The target was a DUF4157 domain-containing protein from Bacteroidales, and the sequence used here may represent just one domain of it. The site was a largely helical surface with an adjoining loop, offering a mixture of charged, polar and hydrophobic side chains.

Target sequence: MHIIGNKRIPFRGFQAINLFGIVFARRECLPLSAVTINHEKIHTQQMRELAFFPFYLLYVAEWMFKSIRRRSFRQGYLSISFEREAYANQEDLSYLEKRKRWGFVKYM

The binder was a 114-residue nanobody, which began as: QVQLVESGGGLVQAEGSLRLSCLVSGDTSNAISMGWYRQAPGKQREFVARIFVADDIKYADSVRGRFTISKDNSKKTLYLQMGSLQPEDTAVYYCRLLDDKTYWGQGTQVTVSS

The two are predicted to dock like this:
Amino acid sequence: MHIIGNKRIPFRGFQAINLFGIVFARRECLPLSAVTINHEKIHTQQMRELAFFPFYLLYVAEWMFKSIRRRSFRQGYLSISFEREAYANQEDLSYLEKRKRWGFVKYM
Amino acid sequence: QVQLVESGGGLVQAEGSLRLSCLVSGDTSNAISMGWYRQAPGKQREFVARIFVADDIKYADSVRGRFTISKDNSKKTLYLQMGSLQPEDTAVYYCRLLDDKTYWGQGTQVTVSS
């Protein structure tokens, strides 16, 4: 995984953003924890399964849909199938070795 | 800020049961997960069980089938029902809440005698 330290992205209050499998981290948040790195690796695998661009389309669609249902953008974010898979498994550092393709589907 | 207070620990015979409680106070609107960890003397703190905001539940392999995590949002309380207790379950059990930060309780001692 490629991690790029910078001063600009993501916005303050966030540690890192995963853009097409490249993680952009704020310099003040480096080094990223093993748990955070695993979280972003799970997202990179989800992106690869969905050919990157469709991943982002589905992500935003699900985020908006679940934010409306839960009446909160944060609760919607935490309910996105991609995020549920990532948060549920991020502390298992061997998860990607045993993850089956389309692992996020059971969190839909 | 968030505060966590555990209770329900004690001494129990092997094959016995205990129910741990964790009273949560403060602002929990940003919580990602709540869970239980334990630390035996001379060992590192280890994961036991977690419940996420979307109600996904994870258990450590060593406790799956014997322990049950649950929450009661009206009482702001997280529970751990521990059954079929064995001496190796002896540890200090900690409640954890994860949001932007990690919050820990003070711990409650569980001792399982043979």

Residues are numbered sequentially along each chain, without an antibody numbering scheme. Every structure and outcome here was computed rather than measured, so affinity means a model's prediction of how well the two proteins would bind.

On the target, the helical part of the site comprised Arg70, Arg74, Gln75, Leu78, Ser79, Arg84, Tyr87 and Ala88, while the loop supplied Gln90, Glu91 and Asp92. All mutations were in the nanobody. Each variant was made from, and compared with, the best design so far, called the template.

## Variant 1: Asp56Val + Leu98Pro

Asp56, in CDR2, formed a salt bridge with target Arg84 and rested against target Tyr107, while Leu98, in CDR3, only grazed target Gln90. With both replaced, predicted affinity was far lower, and the nanobody could not be placed reliably. Valine cannot form a salt bridge and proline restricts the backbone, so either mutation could have been responsible.

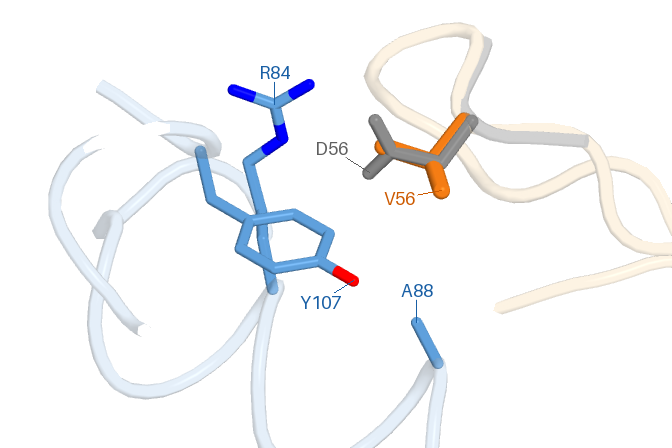
Asp56Val beside target Arg84, Ala88 and Tyr107, with the old side chain in gray, the new one in orange and target residues in blue. These views use one predicted model apiece and draw its polar contacts as dashes; a bond that most other predictions lack is treated as absent in the text.

## Variant 2: Asn30Asp + Leu98Arg

Asn30, in CDR1, lay against target Arg74 and hydrogen-bonded to it, including through the backbone. Leu98 sat at the fringe, by target Gln90. Predicted affinity was higher, and this variant became the template.

Asp30 kept only the backbone bond, and Arg98 brushed target Val35, Gln90 and Glu91. The binder's Ser29 moved its backbone bond from target Gln75 to Arg74. Each new charge lay near an opposite one, which may have helped, but the contacts offered no clear explanation.

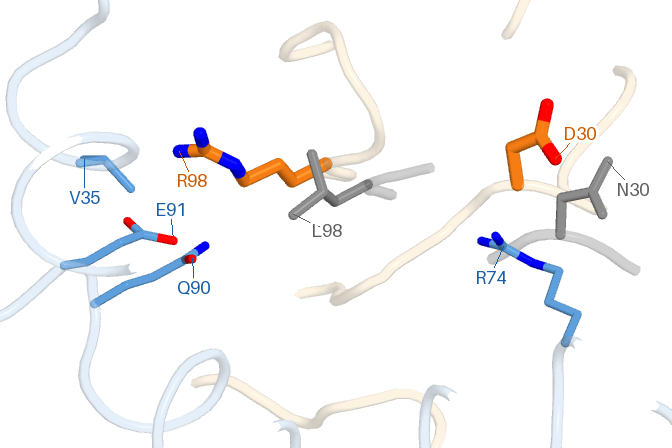
Asn30Asp + Leu98Arg with target Val35, Arg74, Gln90 and Glu91.

## Variant 3: Arg50Tyr

Arg50, in CDR2, made a salt bridge with target Glu91. Tyrosine left predicted affinity far lower, with no dependable model of the complex. The mutation removed the charge that matched the glutamate, and a broad, rigid ring may also have fitted poorly where a flexible side chain had been.

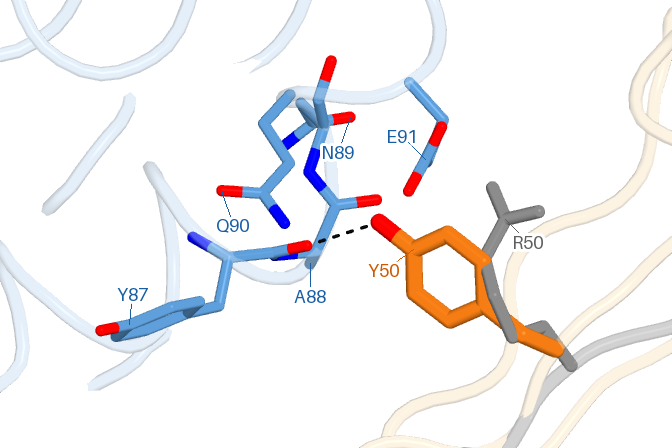
Arg50Tyr beside the target stretch from Tyr87 to Glu91.

## Variant 4: Ala54Ile

The small Ala54, in CDR2, touched only target Arg84. Isoleucine gave higher predicted affinity and was carried forward.

Ile54 reached target Arg70 and Leu78 as well as Arg84. Arginine has a hydrocarbon stem beneath its charged tip, so these residues probably offered a greasy patch that alanine had underfilled. Elsewhere, the binder's Ala31 replaced Ser29 in bonding to target Arg74, and its Lys58 bonded to the backbone of target Ala88. Binder residues Val53 and Asp56 lost their contacts with target Leu78 and Tyr107, respectively.

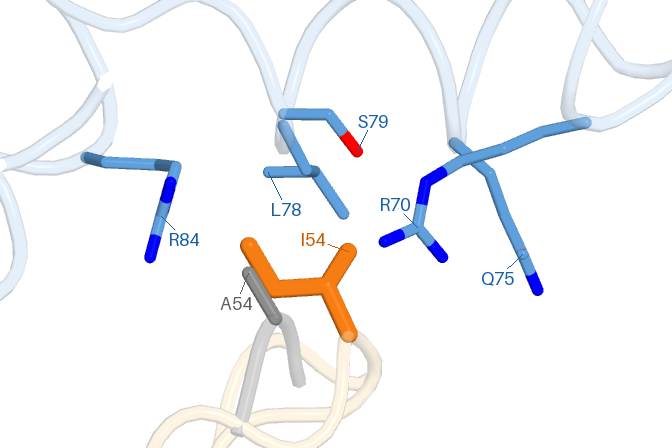
Ala54Ile among target Arg70, Gln75, Leu78, Ser79 and Arg84.

## Variant 5: Ile54Gly + Asp56Glu

Ile54 nestled among target Arg70, Leu78 and Arg84, and Asp56 paired with that same Arg84. Predicted affinity was much lower after the double change, and no trustworthy binding arrangement emerged. Glycine removed a hydrophobic side chain while glutamate lengthened an acidic one, and their effects could not be separated here.

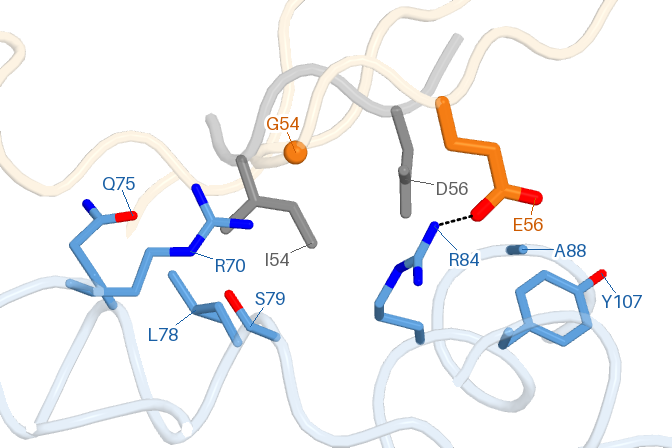
Ile54Gly + Asp56Glu with target residues including Arg70, Leu78, Arg84 and Tyr107.

## Variant 6: Asp100Ser

Asp100, in CDR3, had no consistent contact with the target. Serine left predicted affinity essentially unchanged, so the template stayed as it was. The new residue found no steady partner either, suggesting that this position contributed little.

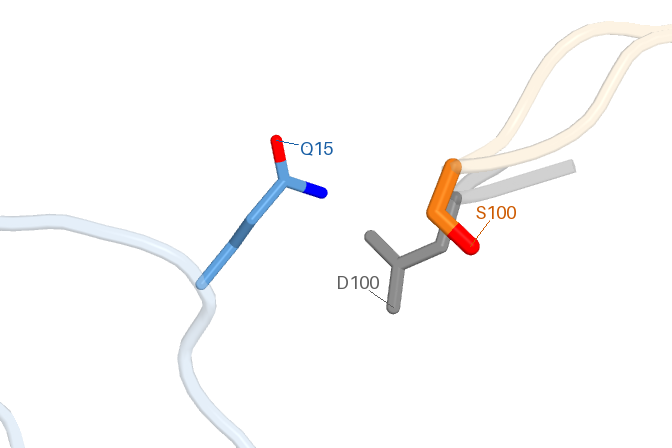
Asp100Ser shown with target Gln15.

## Variant 7: Ile54Tyr

An aromatic ring replaced the isoleucine lying against target Arg70, Leu78 and Arg84. The result was far lower predicted affinity.

Tyr54 touched target Arg70, Leu78 and Ser79 and hydrogen-bonded to the backbone of Gln75, but no longer met Arg84. The binder gained other contacts, including a salt bridge from Asp30 to target Arg74, while its Ala31 and Lys58 lost bonds to target Arg74 and Ala88. The larger ring may have nudged the nanobody into a poorer fit that the new contacts could not offset.

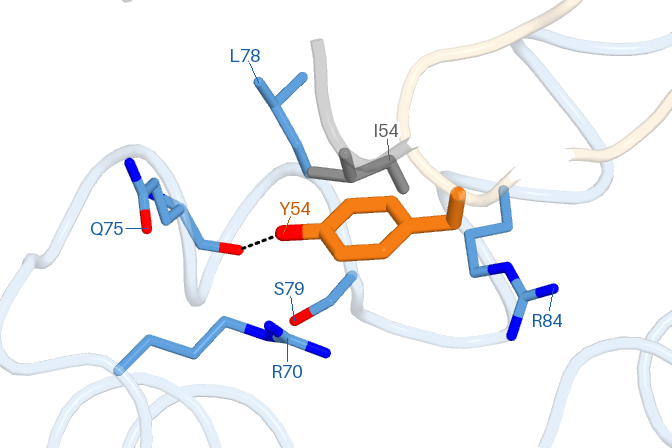
Ile54Tyr among target Arg70, Gln75, Leu78, Ser79 and Arg84.

## Variant 8: Asp30Asn + Phe52Met + Lys58His

Asp30 had a backbone bond to target Arg74. In CDR2, Phe52 leaned on target Tyr87 and Ala88, and Lys58 hydrogen-bonded to target Asn89 and the Ala88 backbone. Together the mutations produced higher predicted affinity, and all three entered the template.

The restored Asn30 only skimmed target Arg74, Met52 lay against target Tyr87, and His58 covered both Tyr87 and Ala88. The binder's Arg50 gained a bond to the target's Tyr87 backbone, and its Ile32 rested on target Leu78 rather than Tyr87. At target Glu91, a contact from framework Phe47 appeared as a hydrogen bond from Tyr37 disappeared. Flexible methionine and compact histidine may have fitted this surface better, though no mutation was isolated.

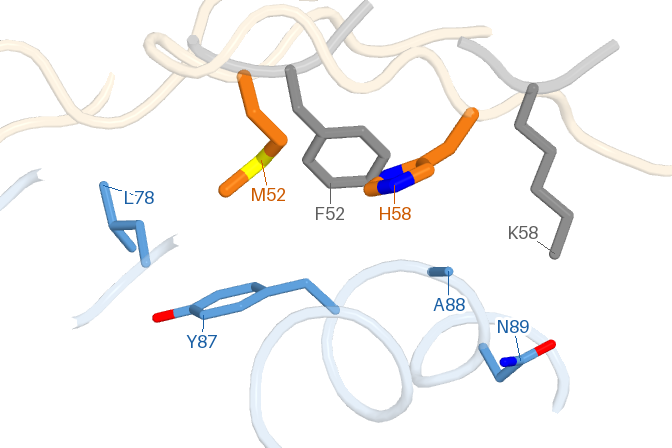
Phe52Met + Lys58His with target Leu78, Tyr87, Ala88 and Asn89.

## Variant 9: Asp56Gly

Asp56 still held its salt bridge to target Arg84. Without this side chain, predicted affinity was far lower and the nanobody's placement became uncertain. Loss of the charge pair was the likely cause, although glycine may also have loosened CDR2.

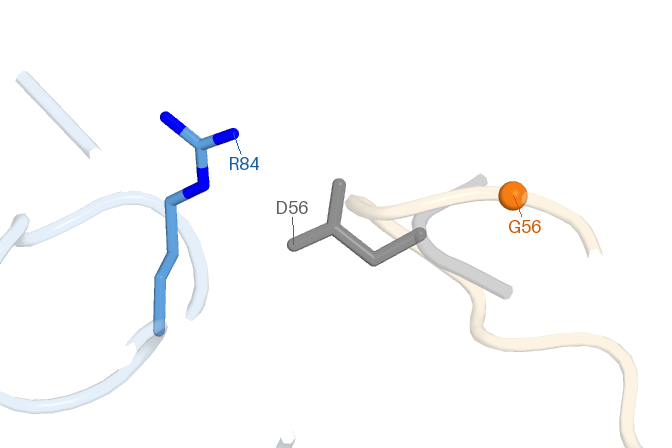
Asp56Gly beside target Arg84.

## Variant 10: Ser29Ala + Arg50Ser

Ser29 had no lasting target contact, whereas Arg50 engaged target Glu91 and the Tyr87 backbone. Predicted affinity came out lower.

Neither new residue touched the target consistently. The binder's Tyr37 regained its bond to target Glu91, but His58 slipped off target Tyr87. The contacts pointed toward the missing arginine, without ruling out an effect of Ser29Ala.

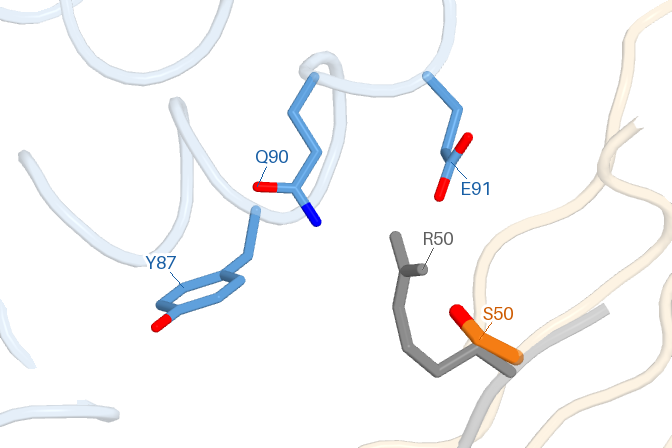
Arg50Ser with target Tyr87, Gln90 and Glu91.

## Variant 11: Asn30Thr + Ile32Leu + Asp56Glu

In CDR1, Asn30 grazed target Arg74 and Ile32 sat against target Leu78, while Asp56 in CDR2 paired with target Arg84. This combination had lower predicted affinity.

Thr30 remained marginal, Leu32 met target Arg74 instead of Leu78, and Glu56 preserved the salt bridge. Either the lost hydrophobic contact or the longer acid could plausibly have cost something.

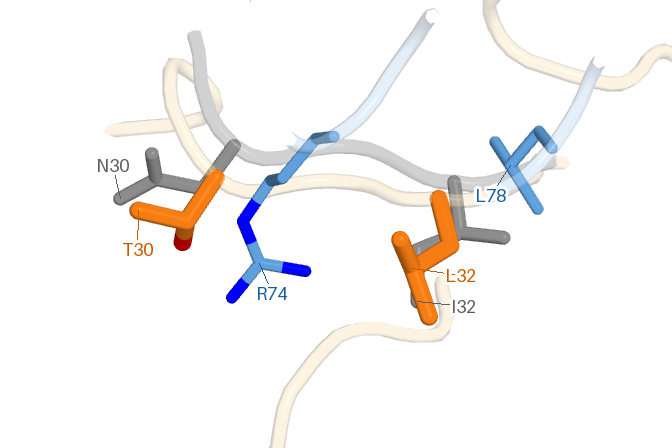
Asn30Thr + Ile32Leu with target Arg74 and Leu78.

## Variant 12: Asp56Glu

Here the only change was to the aspartate paired with target Arg84. Predicted affinity was lower. Glu56 still made the salt bridge, so the contacts alone did not explain the drop. Its extra methylene may have worsened the geometry or added flexibility that binding would have to restrain.

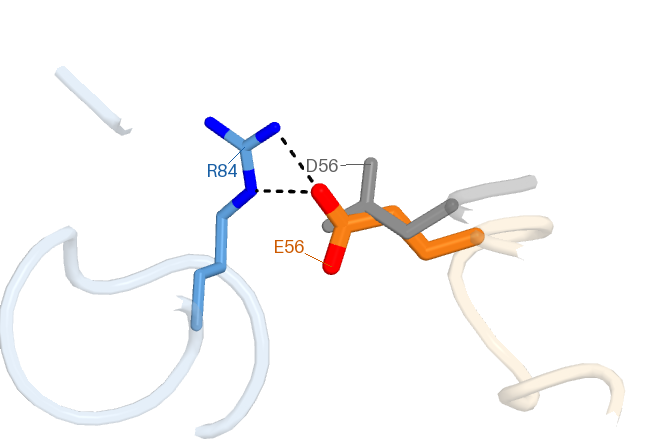
Asp56Glu beside target Arg84.

## Variant 13: Arg50Ser

Arg50, with its salt bridge to target Glu91 and its bond to the target's Tyr87 backbone, was replaced on its own. Serine gave lower predicted affinity.

Ser50 made no steady contact, and the binder's Tyr37 and His58 shifted as in variant 10. Losing arginine was therefore enough to reproduce that result, probably because a neutral hydrogen bond from Tyr37 to target Glu91 was a poor substitute for a charge pair.

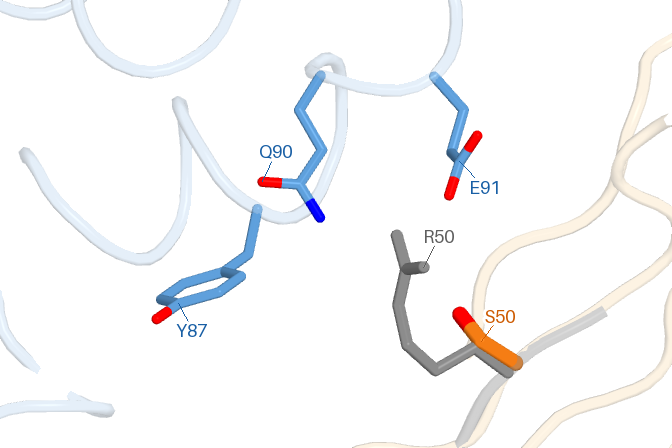
Arg50Ser beside target Tyr87, Gln90 and Glu91.

## Variant 14: Met52Phe + Asp56Glu

Met52 rested on target Tyr87, and Asp56 bridged to target Arg84. Changing both made predicted affinity far lower.

The new residues kept those partners, and CDR1 gained contacts with target Arg74 and Tyr87. However, the binder's Arg50 lost its bond to the target's Tyr87 backbone, and its Phe47 and Ile54 parted from target Glu91 and Gln75, respectively. The drop exceeded that from Asp56Glu alone, suggesting that methionine accommodated its neighbors better than the rigid phenylalanine.

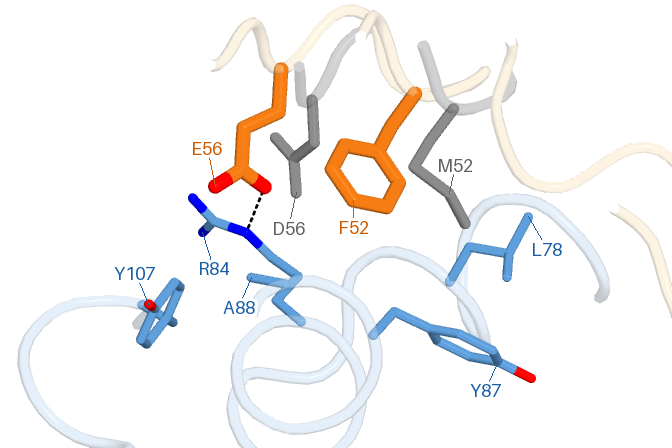
Met52Phe + Asp56Glu with target Leu78, Arg84, Tyr87, Ala88 and Tyr107.

## Variant 15: Ile54Asp + His58Lys + Lys101Gly

Ile54 contacted target Arg70, Gln75, Leu78 and Arg84, and His58 covered target Tyr87 and Ala88. Lys101, in CDR3, had no regular partner. Predicted affinity was much lower, and the complex could not be modelled with confidence. Despite the nearby arginines, aspartate may have been ill suited to a spot offering hydrophobic contact, but the other mutations could also have contributed.

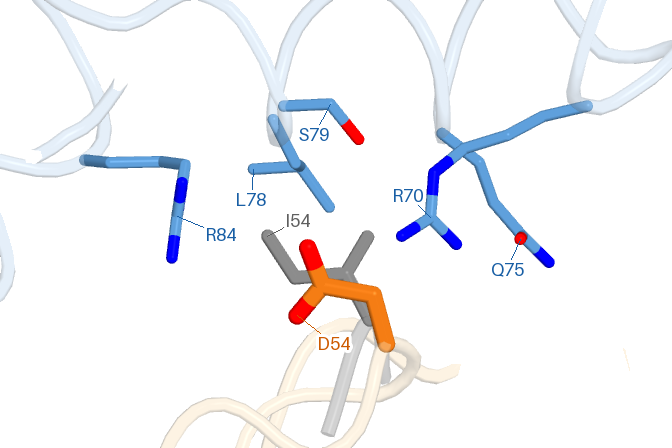
Ile54Asp, laid onto the template's pose, among target Arg70, Gln75, Leu78, Ser79 and Arg84.

## Variant 16: Asn30Asp + Ile54Gly

Asn30 lightly touched target Arg74, while Ile54 filled the patch around target Leu78. Far lower predicted affinity followed their replacement.

Gly54 scarcely reached target Arg70 and Leu78. Asp30 gained a salt bridge and a backbone bond with target Arg74, and the binder's Tyr37, Val53 and Asp100 picked up contacts too. These gains apparently could not make up for the missing isoleucine side chain.

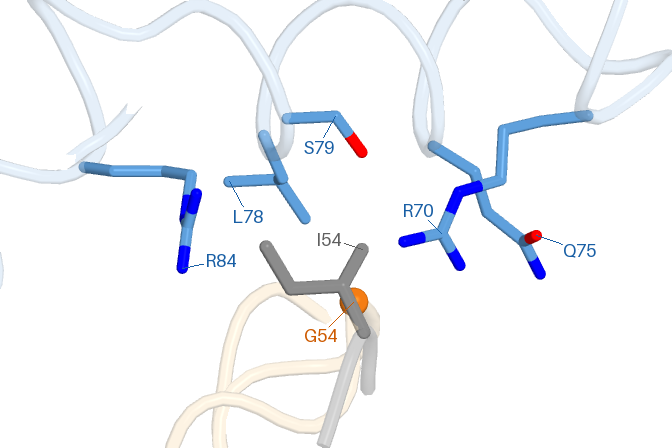
Ile54Gly among target Arg70, Gln75, Leu78, Ser79 and Arg84.

## Variant 17: Ile32Pro

Ile32 lay against target Leu78. With proline there, predicted affinity was about the same, and the template was retained.

Pro32 rested on target Arg74, which also gained a backbone bond from the binder's Asn30 and salt bridges from its Asp99 and Asp100. These may have balanced the lost hydrophobic contact, or neither may have mattered much.

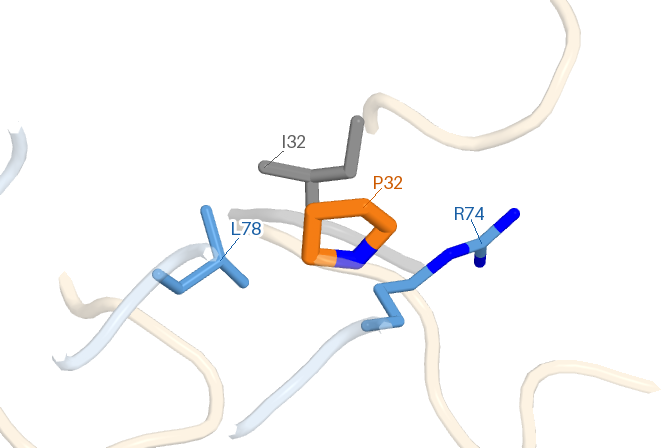
Ile32Pro with target Arg74 and Leu78.

## Variant 18: Asn30Gly + Arg50Lys + Ile54Ala

Asn30 brushed target Arg74, Arg50 held target Glu91 and Tyr87, and Ile54 occupied the patch around target Leu78. The triple mutant's predicted affinity was far lower, with no convincing bound structure. Alanine undid an earlier gain, and lysine has arginine's charge without its reach or range of hydrogen bonds, so several losses may have combined.

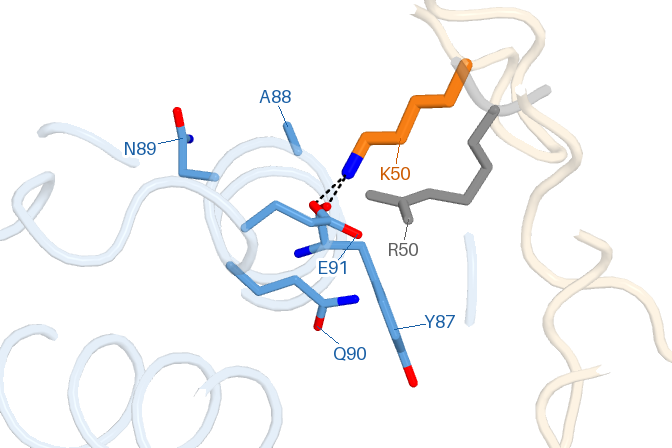
Arg50Lys beside the target stretch from Tyr87 to Glu91.

## Variant 19: Asn30Arg

Asn30 made only glancing contact with target Arg74. Predicted affinity held roughly level with arginine, and the mutation was not kept. Arg30 brought its positive charge close to that of target Arg74, but such flexible side chains may have had enough room and surrounding water to soften the repulsion.

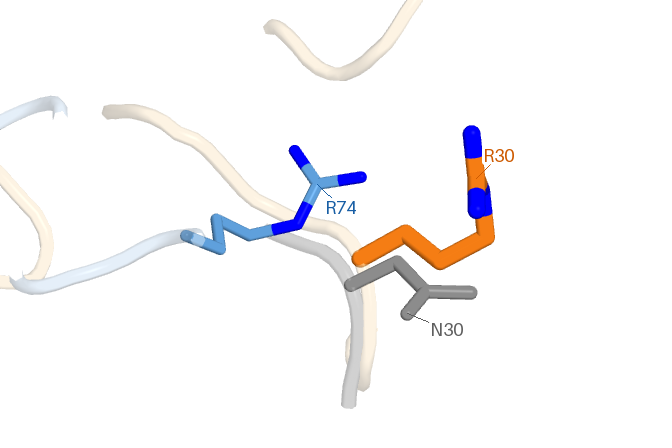
Asn30Arg beside target Arg74.

## What the predictions favored

The best design overall was variant 8, with this sequence: QVQLVESGGGLVQAEGSLRLSCLVSGDTSNAISMGWYRQAPGKQREFVARIMVIDDIHYADSVRGRFTISKDNSKKTLYLQMGSLQPEDTAVYYCRLRDDKTYWGQGTQVTVSS

It differed from the start by Phe52Met + Ala54Ile + Lys58His + Leu98Arg, position 30 having returned to asparagine. Its predicted affinity was far higher than the starting nanobody's, although confidence in the modelled interface was only moderate.

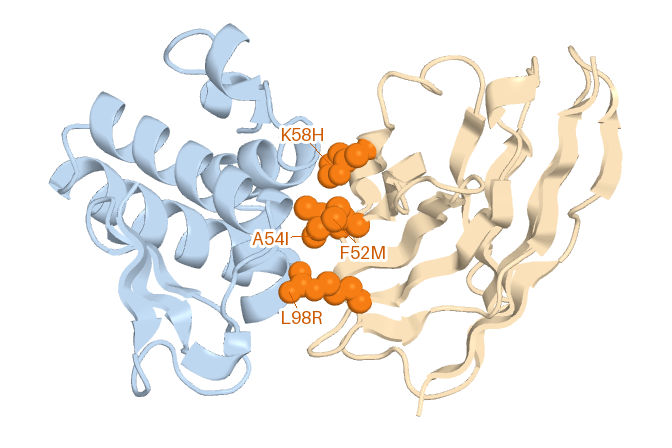
The final complex, with the target in pale blue, the binder in pale orange and side chains that differ from the start as orange spheres.

The predictions favored an interface carried by CDR2, with a hydrophobic contact supported by two salt bridges. Binder position 50 preferred arginine, which reached target Glu91 and the Tyr87 backbone. Position 56 preferred aspartate opposite target Arg84, where even glutamate fell short. At position 54, the medium-sized, branched isoleucine best suited target Leu78 and the neighboring arginines. The binder's Met52 and His58 covered the surface around target Tyr87 and Ala88, although support for them, as for its Arg98, came only from combined mutations.

Binder positions 30, 32 and 100 each tolerated a substitution, and extra salt bridges to target Arg74 never accompanied an improvement. The predictions argued against removing the charge at binder position 50 or 56, lengthening the acid at 56, or placing a tiny side chain or a bulky ring at 54.